The target is a Tat pathway signal sequence domain protein from Chromatiaceae, possibly just one domain of it: MLAMGAGLAPMVSSADGQLGIELNKLEQRGGSCIAYLVFDNATGLAFDALQLELILFDTDGLILRRLTLDAAPIRRDKLSVKLFEVTAMPCGSLGRILVNDLVRCTVAEAPRERCLDKITPSSRMAVELIK

The starting design is an 83-residue minibinder: NKPGLEMSPALFRLLVELFLMQLRELAKERGIKVDPELEARAKKMIEEFLKANSRPEEERTEEFFQELYDKGIEAIKAFLAAQ

Predicted starting complex, target first:
Amino acid sequence: MLAMGAGLAPMVSSADGQLGIELNKLEQRGGSCIAYLVFDNATGLAFDALQLELILFDTDGLILRRLTLDAAPIRRDKLSVKLFEVTAMPCGSLGRILVNDLVRCTVAEAPRERCLDKITPSSRMAVELIK
Amino acid sequence: NKPGLEMSPALFRLLVELFLMQLRELAKERGIKVDPELEARAKKMIEEFLKANSRPEEERTEEFFQELYDKGIEAIKAFLAAQ
């Protein structure tokens, strides 16, 4: 890493980044599947409210569940991990998770919402996380 | 009008397999051998439990799934105690 010094952060420009949401791990805990979501907030903005509507699909593409995840608060320029429990769910049954909508999204300093465009989902698991 | 199958076949199979997994774990903890006949009887009991505790999709909150799981574990424990 390195401070490669390339074009150090001037300004204003289009420096707004994305809020990365990575499905990092699924852990079977009894009857629940625990999802570990890593939030990499490179937007330069704090999220005071962030509620995701998630649609969970099985490995054949059929809908198993619709859930709401409250991920706020999200601090600016910070990496954080949030755990999400899916009750009565074998992790092996999940094929895909869709961030279907942002039920709430409030950004500090400019409480307008163009939040879905700022979200970049990804996954390190065979289970996809998409929008 | 379709018969009221309140769980999709996919969800139903998933929950049956979840509860069979829990049954095997609980039986092991109690020193109970799970042979194929016992497992088949347990599977029937689990299927009947799920049919009796089904709810329309719009009522399937996380609280519903937690309650279903807790009741299912109780049913499995009672089943094993009768063996």

The binder's first and third helices face a site of strands and loops, where the target offers nonpolar Leu62, Leu64, Ala88, Met89 and Pro90, charged Asp58 and Arg65, polar Thr87, and a loop at Gly30 and Gly31. All structures and outcomes here are model predictions, untested by experiment. Each step swaps binder residues in the reference, the best design so far.

Does Leu14→Ala leave the binder's affinity intact?

Prediction: Affinity actually rises sharply. In the first helix, Leu14 lies against target Leu64, Pro90 and Ser93, which alanine only grazes. However, binder Arg13 gains a salt bridge to target Asp58, and binder Leu15 reaches target Ala88. The smaller side chain may let the helix settle better. This variant becomes the reference.

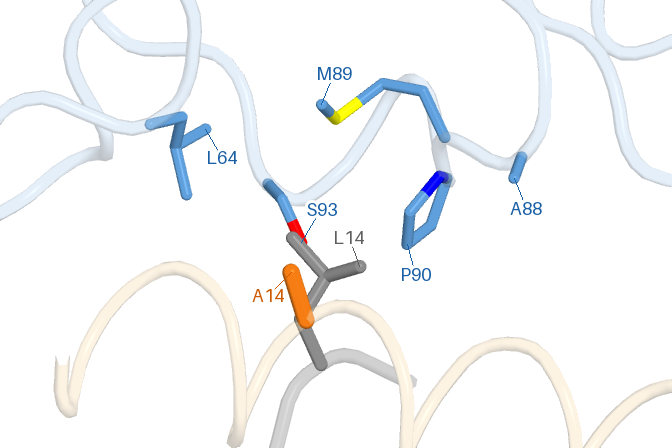
Leu14→Ala beside target Leu64, Pro90 and Ser93, with the old side chain gray, the new one orange and target residues blue. Throughout, dashed lines are the polar contacts of just the one model drawn; only those that persist from model to model count as bonds in the text.

Is binding enhanced by Glu62→Tyr?

Prediction: No, it is greatly diminished. From the third helix, Glu62 forms a salt bridge with target Arg65 and hydrogen-bonds to target Thr87, including its backbone. Tyrosine, bulky and uncharged, cannot form that bridge, and no reliable pose emerges.

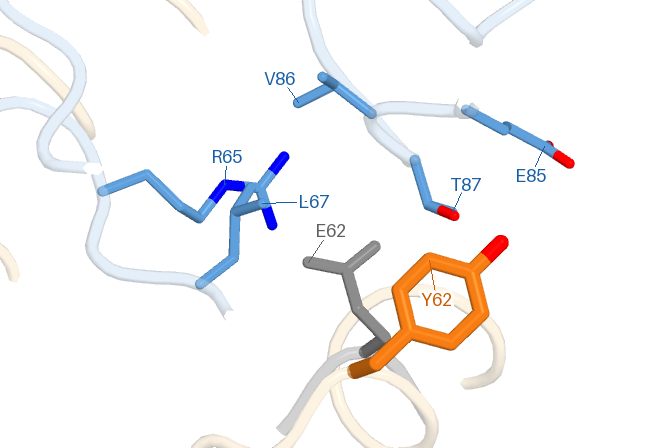
Glu62→Tyr laid onto the earlier design's pose, near target Arg65 and Thr87.

My budget covers only variants that improve binding. Does Ala10→Met/Leu18→Ser qualify?

Prediction: It doesn't; binding is flat. Both positions lie in the first helix. Met10 touches target Leu62, as alanine does. Ser18 keeps leucine's contacts with target Gly31, Ala88 and Pro90, adding Met89 and a hydrogen bond to the Gly31 backbone. Binder Arg13 loses its salt bridge, so gains and losses may cancel.

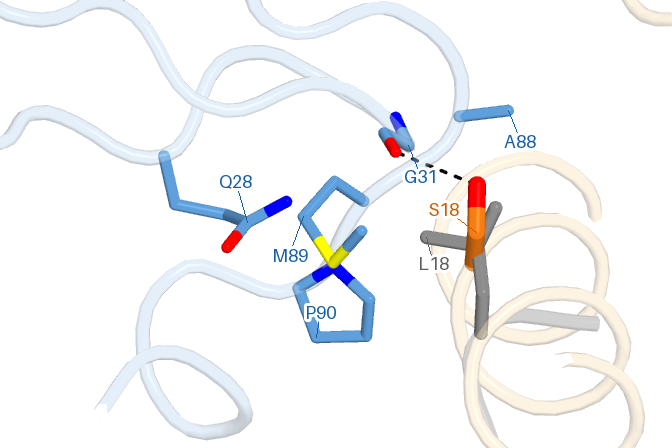
Leu18→Ser among target Gly31, Ala88, Met89 and Pro90.

Suppose someone swaps in Leu18→Gln. Is that an upgrade for binding?

Prediction: No, a steep downgrade. Leucine's fit against target Gly31, Ala88 and Pro90 gives way to an uncertain pose. This largely nonpolar patch may accommodate a small hydroxyl but not a longer polar side chain.

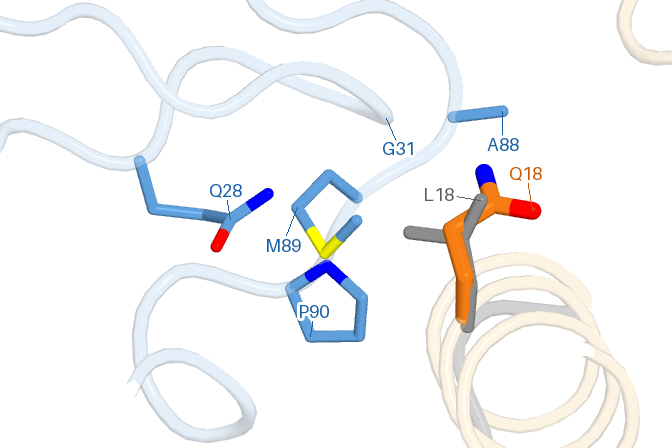
Leu18→Gln near target Gly31, Ala88 and Pro90.

Is binding impaired by Glu57→Trp/Glu62→Leu?

Prediction: Yes, severely. Position 57, in a binder loop, makes no lasting target contact with either residue. Leucine at 62 merely brushes target Arg65 and Thr87, without the salt bridge or hydrogen bonds. That loss is the likelier cause, though the swaps are not separated.

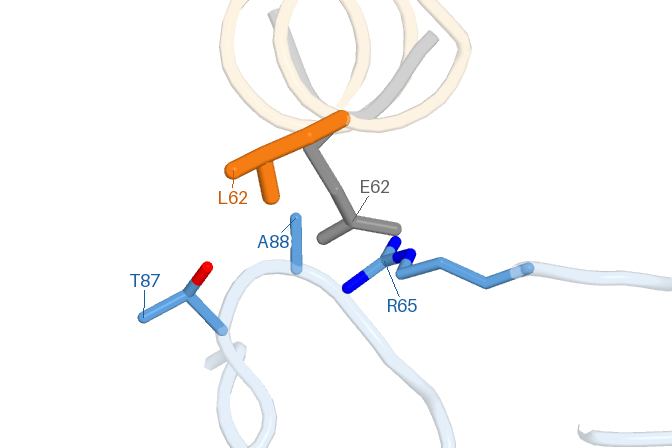
Glu62→Leu near target Arg65 and Thr87, with the old binder laid onto the new pose.

Could Glu62→Asp boost affinity for the target?

Prediction: No, binding likely stays level. The shorter aspartate loses the bonds to target Arg65 and Thr87 and only skims target Leu67. The contacts do not explain this tolerance; perhaps negative charge near Arg65 helps even without a direct bridge.

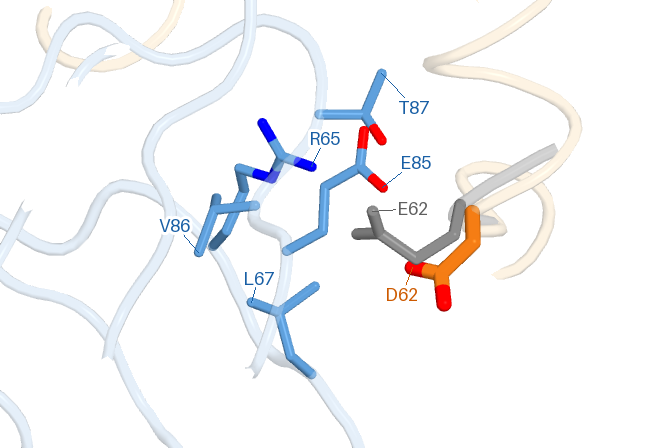
Glu62→Asp near target Arg65, Leu67 and Thr87.

Does Ala14→Ile/Glu57→Asp leave affinity intact?

Prediction: No, affinity drops. Position 57 still has no stable contact. Ile14 presses on target Leu64, Met89, Pro90 and Ser93, but binder Leu15 loses target Ala88 and binder Phe65 loses target Thr87. As with leucine, filling this space may disturb the fit elsewhere.

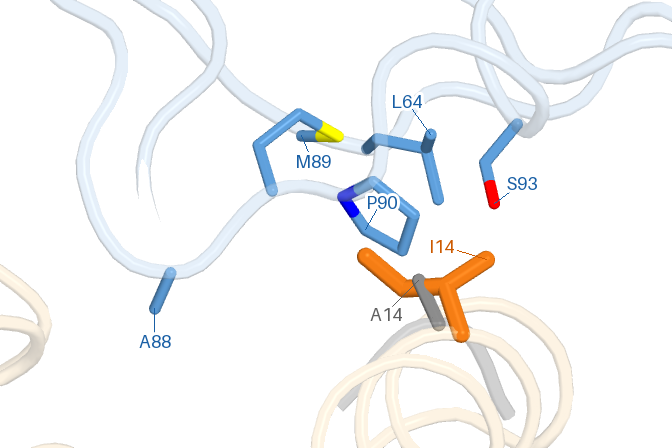
Ala14→Ile against target Leu64, Met89, Pro90 and Ser93.

Is binding enhanced by Ala10→Asn/Glu17→Asn?

Prediction: No, it is essentially unaltered. Asn10 keeps target Leu62 and adds hydrogen bonds to target Asp58 and the Ile63 backbone. Farther along the helix, Asn17 gives up glutamate's faint touch on target Ser93. Binder Arg13 loses its salt bridge and binder Glu62 a hydrogen bond to target Thr87, possibly offsetting the gains.

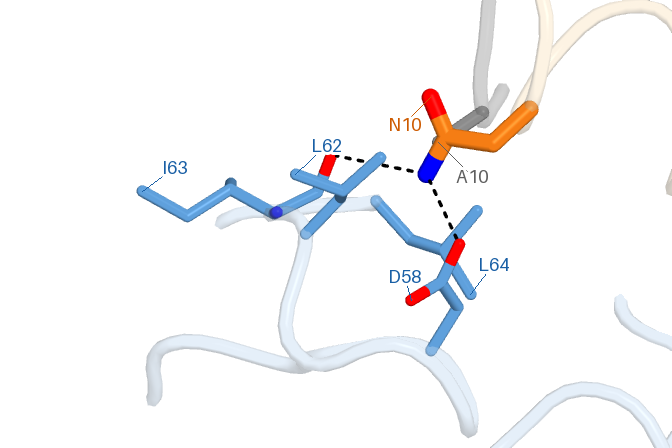
Ala10→Asn beside target Asp58, Leu62 and Ile63.

If I can fund only improvements in binding, does Glu62→Ser qualify?

Prediction: It doesn't; binding goes down. Serine loses glutamate's salt bridge and hydrogen bonds and scarcely reaches target Thr87. Unlike aspartate it also lacks the charge, which suggests that polarity alone is not enough here.

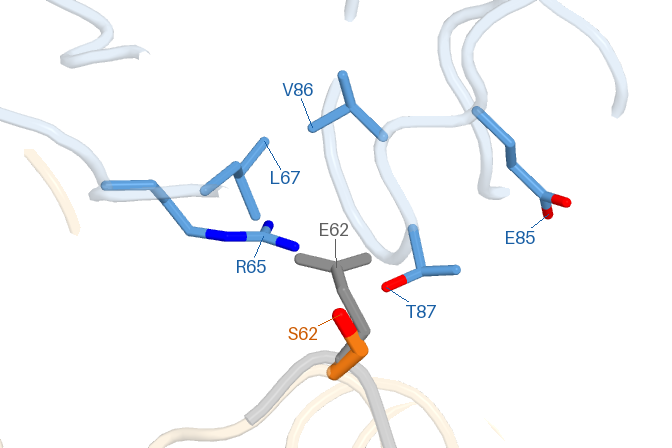
Glu62→Ser near target Arg65 and Thr87.

Would swapping in Ala10→Leu be an upgrade?

Prediction: No, a major downgrade for binding. Alanine rests on target Leu62, whereas the leucine variant finds no convincing pose. Size alone seems an unlikely cause, since methionine is tolerated alongside Ser18; leucine's branched shape may fit poorly.

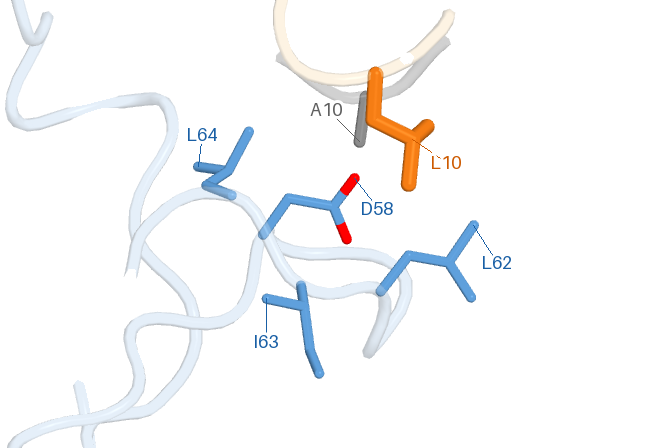
Ala10→Leu near target Asp58, Leu62 and Leu64.

Is binding impaired by Ala10→Leu/Met21→Glu?

Prediction: Yes, heavily. In the reference, Ala10 meets target Leu62 and Met21, on the same helix, lightly touches target Pro90. The variant has no dependable pose. Leu10 does this by itself, so little can be learned about Glu21 except that it brings no rescue.

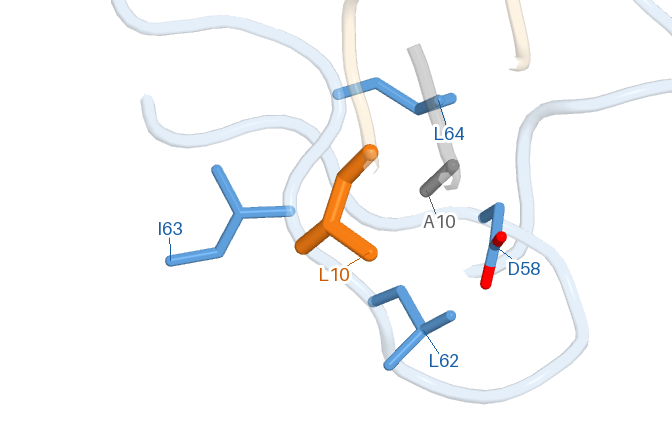
Ala10→Leu, from the pair with Met21→Glu, near target Leu62 and Leu64.

Could Ala10→Val/Leu11→Asp strengthen binding?

Prediction: No, it likely reduces binding. Valine extends alanine's contact with target Leu62 to Asp58 and Leu64. Asp11, like leucine, hardly touches target Leu64, but it puts a charge beside that nonpolar side chain. Either swap could be responsible.

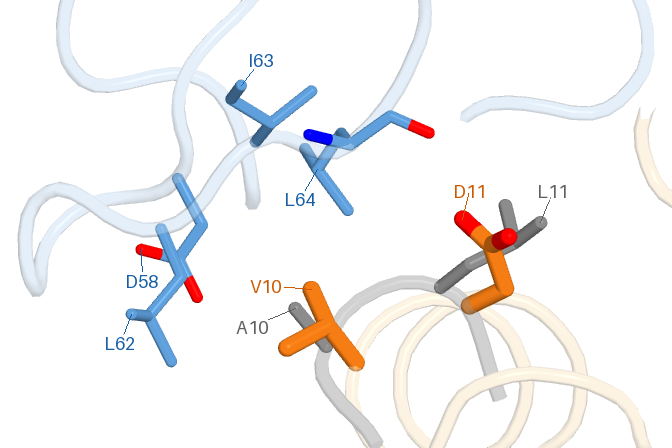
Ala10→Val/Leu11→Asp near target Asp58, Leu62 and Leu64.

Does affinity stay intact with Ala10→Val/Glu62→Met?

Prediction: No, it drops sharply. Val10 again contacts target Asp58, Leu62 and Leu64, while Met62 has no steady partner in place of target Arg65 and Thr87. A new hydrogen bond from binder Gln22 to the target Gly30 backbone does not compensate. The drop fits the other uncharged swaps at 62, although valine may contribute.

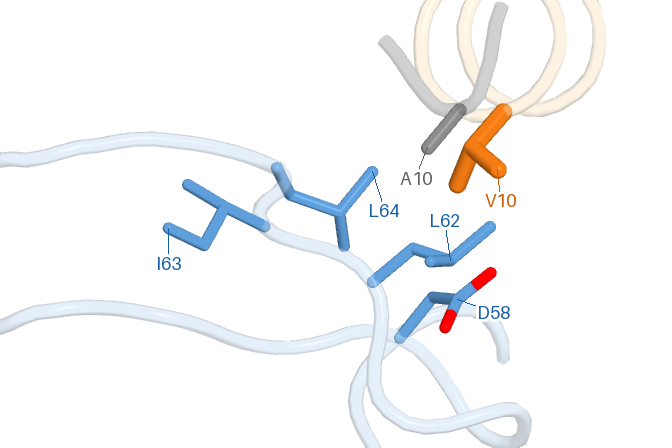
Ala10→Val against target Asp58, Leu62 and Leu64.

Is binding enhanced by the Phe65→Ile variant?

Prediction: No, it barely changes. In the third helix, Phe65 lies across target Arg65, Thr87 and Ala88, which the smaller isoleucine only brushes. Binder Tyr69 picks up target Ala88, while binder Gln66 loses target Thr87. The aromatic ring appears dispensable.

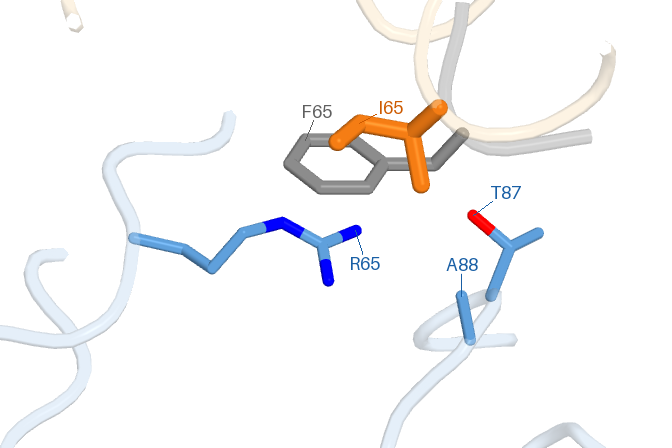
Phe65→Ile beside target Arg65, Thr87 and Ala88.

On a budget reserved for better binding, does Leu11→Tyr/Ala14→Trp qualify?

Prediction: It doesn't; binding is about the same. Both original residues touch the target only lightly. Tyr11 lies on target Leu64, Met89 and Pro90 and hydrogen-bonds to target Arg65 and the Ala88 backbone. Trp14 meets target Pro90, Gly92 and Ser93, bonding to the Gly92 backbone. The pose shifts, however, and binder Ala10, Arg13 and Leu15 lose their earlier partners. The large rings seem to trade one fit for another.

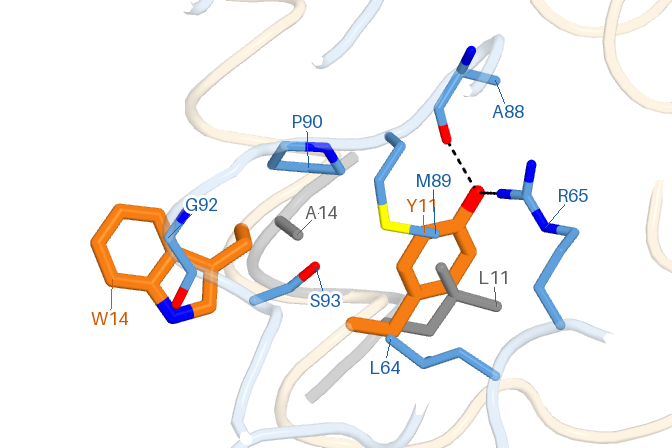
Leu11→Tyr/Ala14→Trp near target Leu64, Arg65, Pro90 and Gly92, with the old binder laid onto the new pose.

Suppose someone swaps in Leu11→Val/Glu74→Ala. Is that an upgrade for binding?

Prediction: Yes, an upgrade. Val11 nestles against target Leu64, which leucine only grazes, and binder Leu18 gains target Met89. Position 74, in the third helix, has no lasting target contact before or after. A snugger nonpolar fit at 11 is plausible, but neither swap is tried alone. Both carry forward into the new reference.

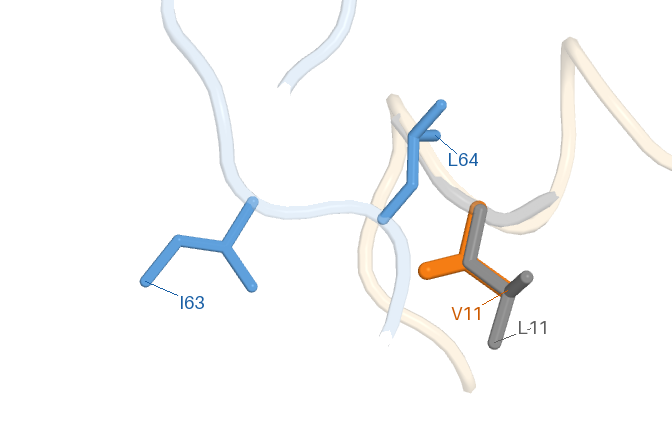
Leu11→Val beside target Ile63 and Leu64.

Is binding impaired by Leu18→Glu?

Prediction: Yes, badly. Glutamate still contacts target Gly31, Ala88 and Pro90 but loses Met89. Burying a charge on this patch without a partner is probably costly, and the result echoes glutamine's.

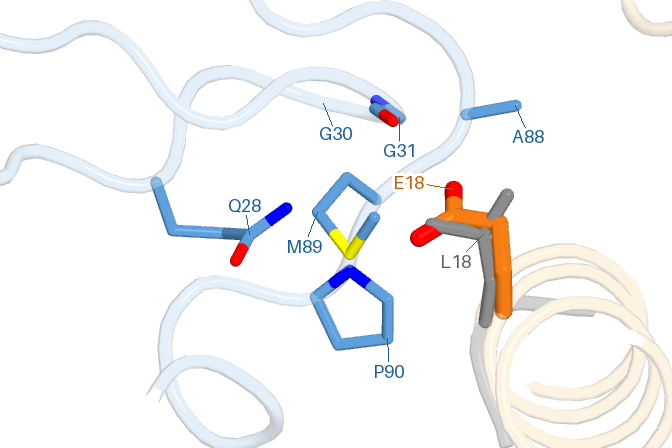
Leu18→Glu among target Gly31, Ala88, Met89 and Pro90.

Could Ala10→Gln boost affinity?

Prediction: No, binding likely stays level. Glutamine keeps target Leu62, adds Ile63 and Leu64, and hydrogen-bonds to the Ile63 backbone. Binder Arg13 loses its bridge to target Asp58 and binder Glu17 loses target Pro90, so this looks like another even exchange.

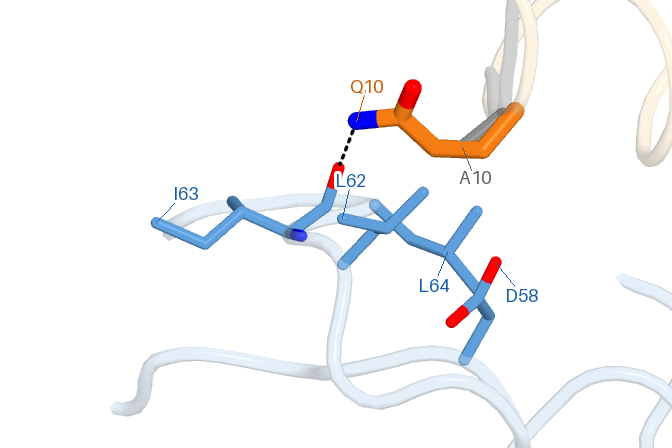
Ala10→Gln against target Leu62, Ile63 and Leu64.

The best design carries Leu11→Val/Leu14→Ala/Glu74→Ala and is predicted to bind far better than the start, with a confidently modelled interface: NKPGLEMSPAVFRALVELFLMQLRELAKERGIKVDPELEARAKKMIEEFLKANSRPEEERTEEFFQELYDKGIAAIKAFLAAQ

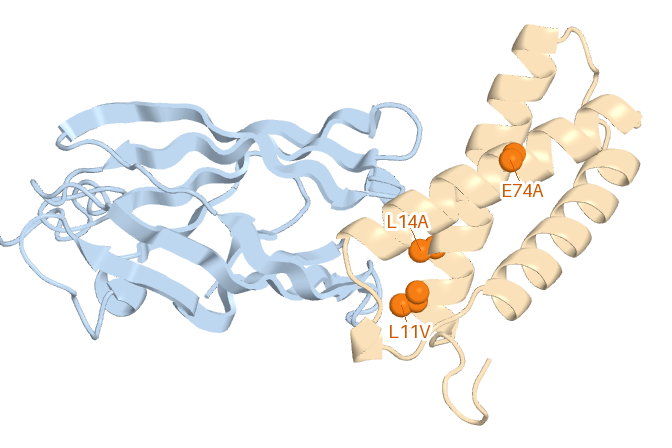
The final complex, with the target pale blue, the binder pale orange and side chains that differ from the start as orange spheres.

For this target, the predictions favor compact nonpolar side chains along the binder's first helix: alanine at 10 against target Leu62, valine at 11 against target Leu64 (tried only with Ala74), and above all alanine at 14. Leucine suits position 18, over target Gly31, Ala88, Met89 and Pro90. Binder Arg13 pairs with target Asp58, though several variants lose that bridge at no net cost. In the third helix, the predictions favor an acid at 62, where glutamate engages target Arg65 and Thr87, and accept phenylalanine or isoleucine at 65.

They argue against uncharged residues at binder position 62, glutamine or glutamate at 18, leucine at 10 or 14 and, less certainly, valine at 10, aspartate at 11 and isoleucine at 14. Extra contacts from a larger side chain often come with losses elsewhere, so judge each swap by the whole interface.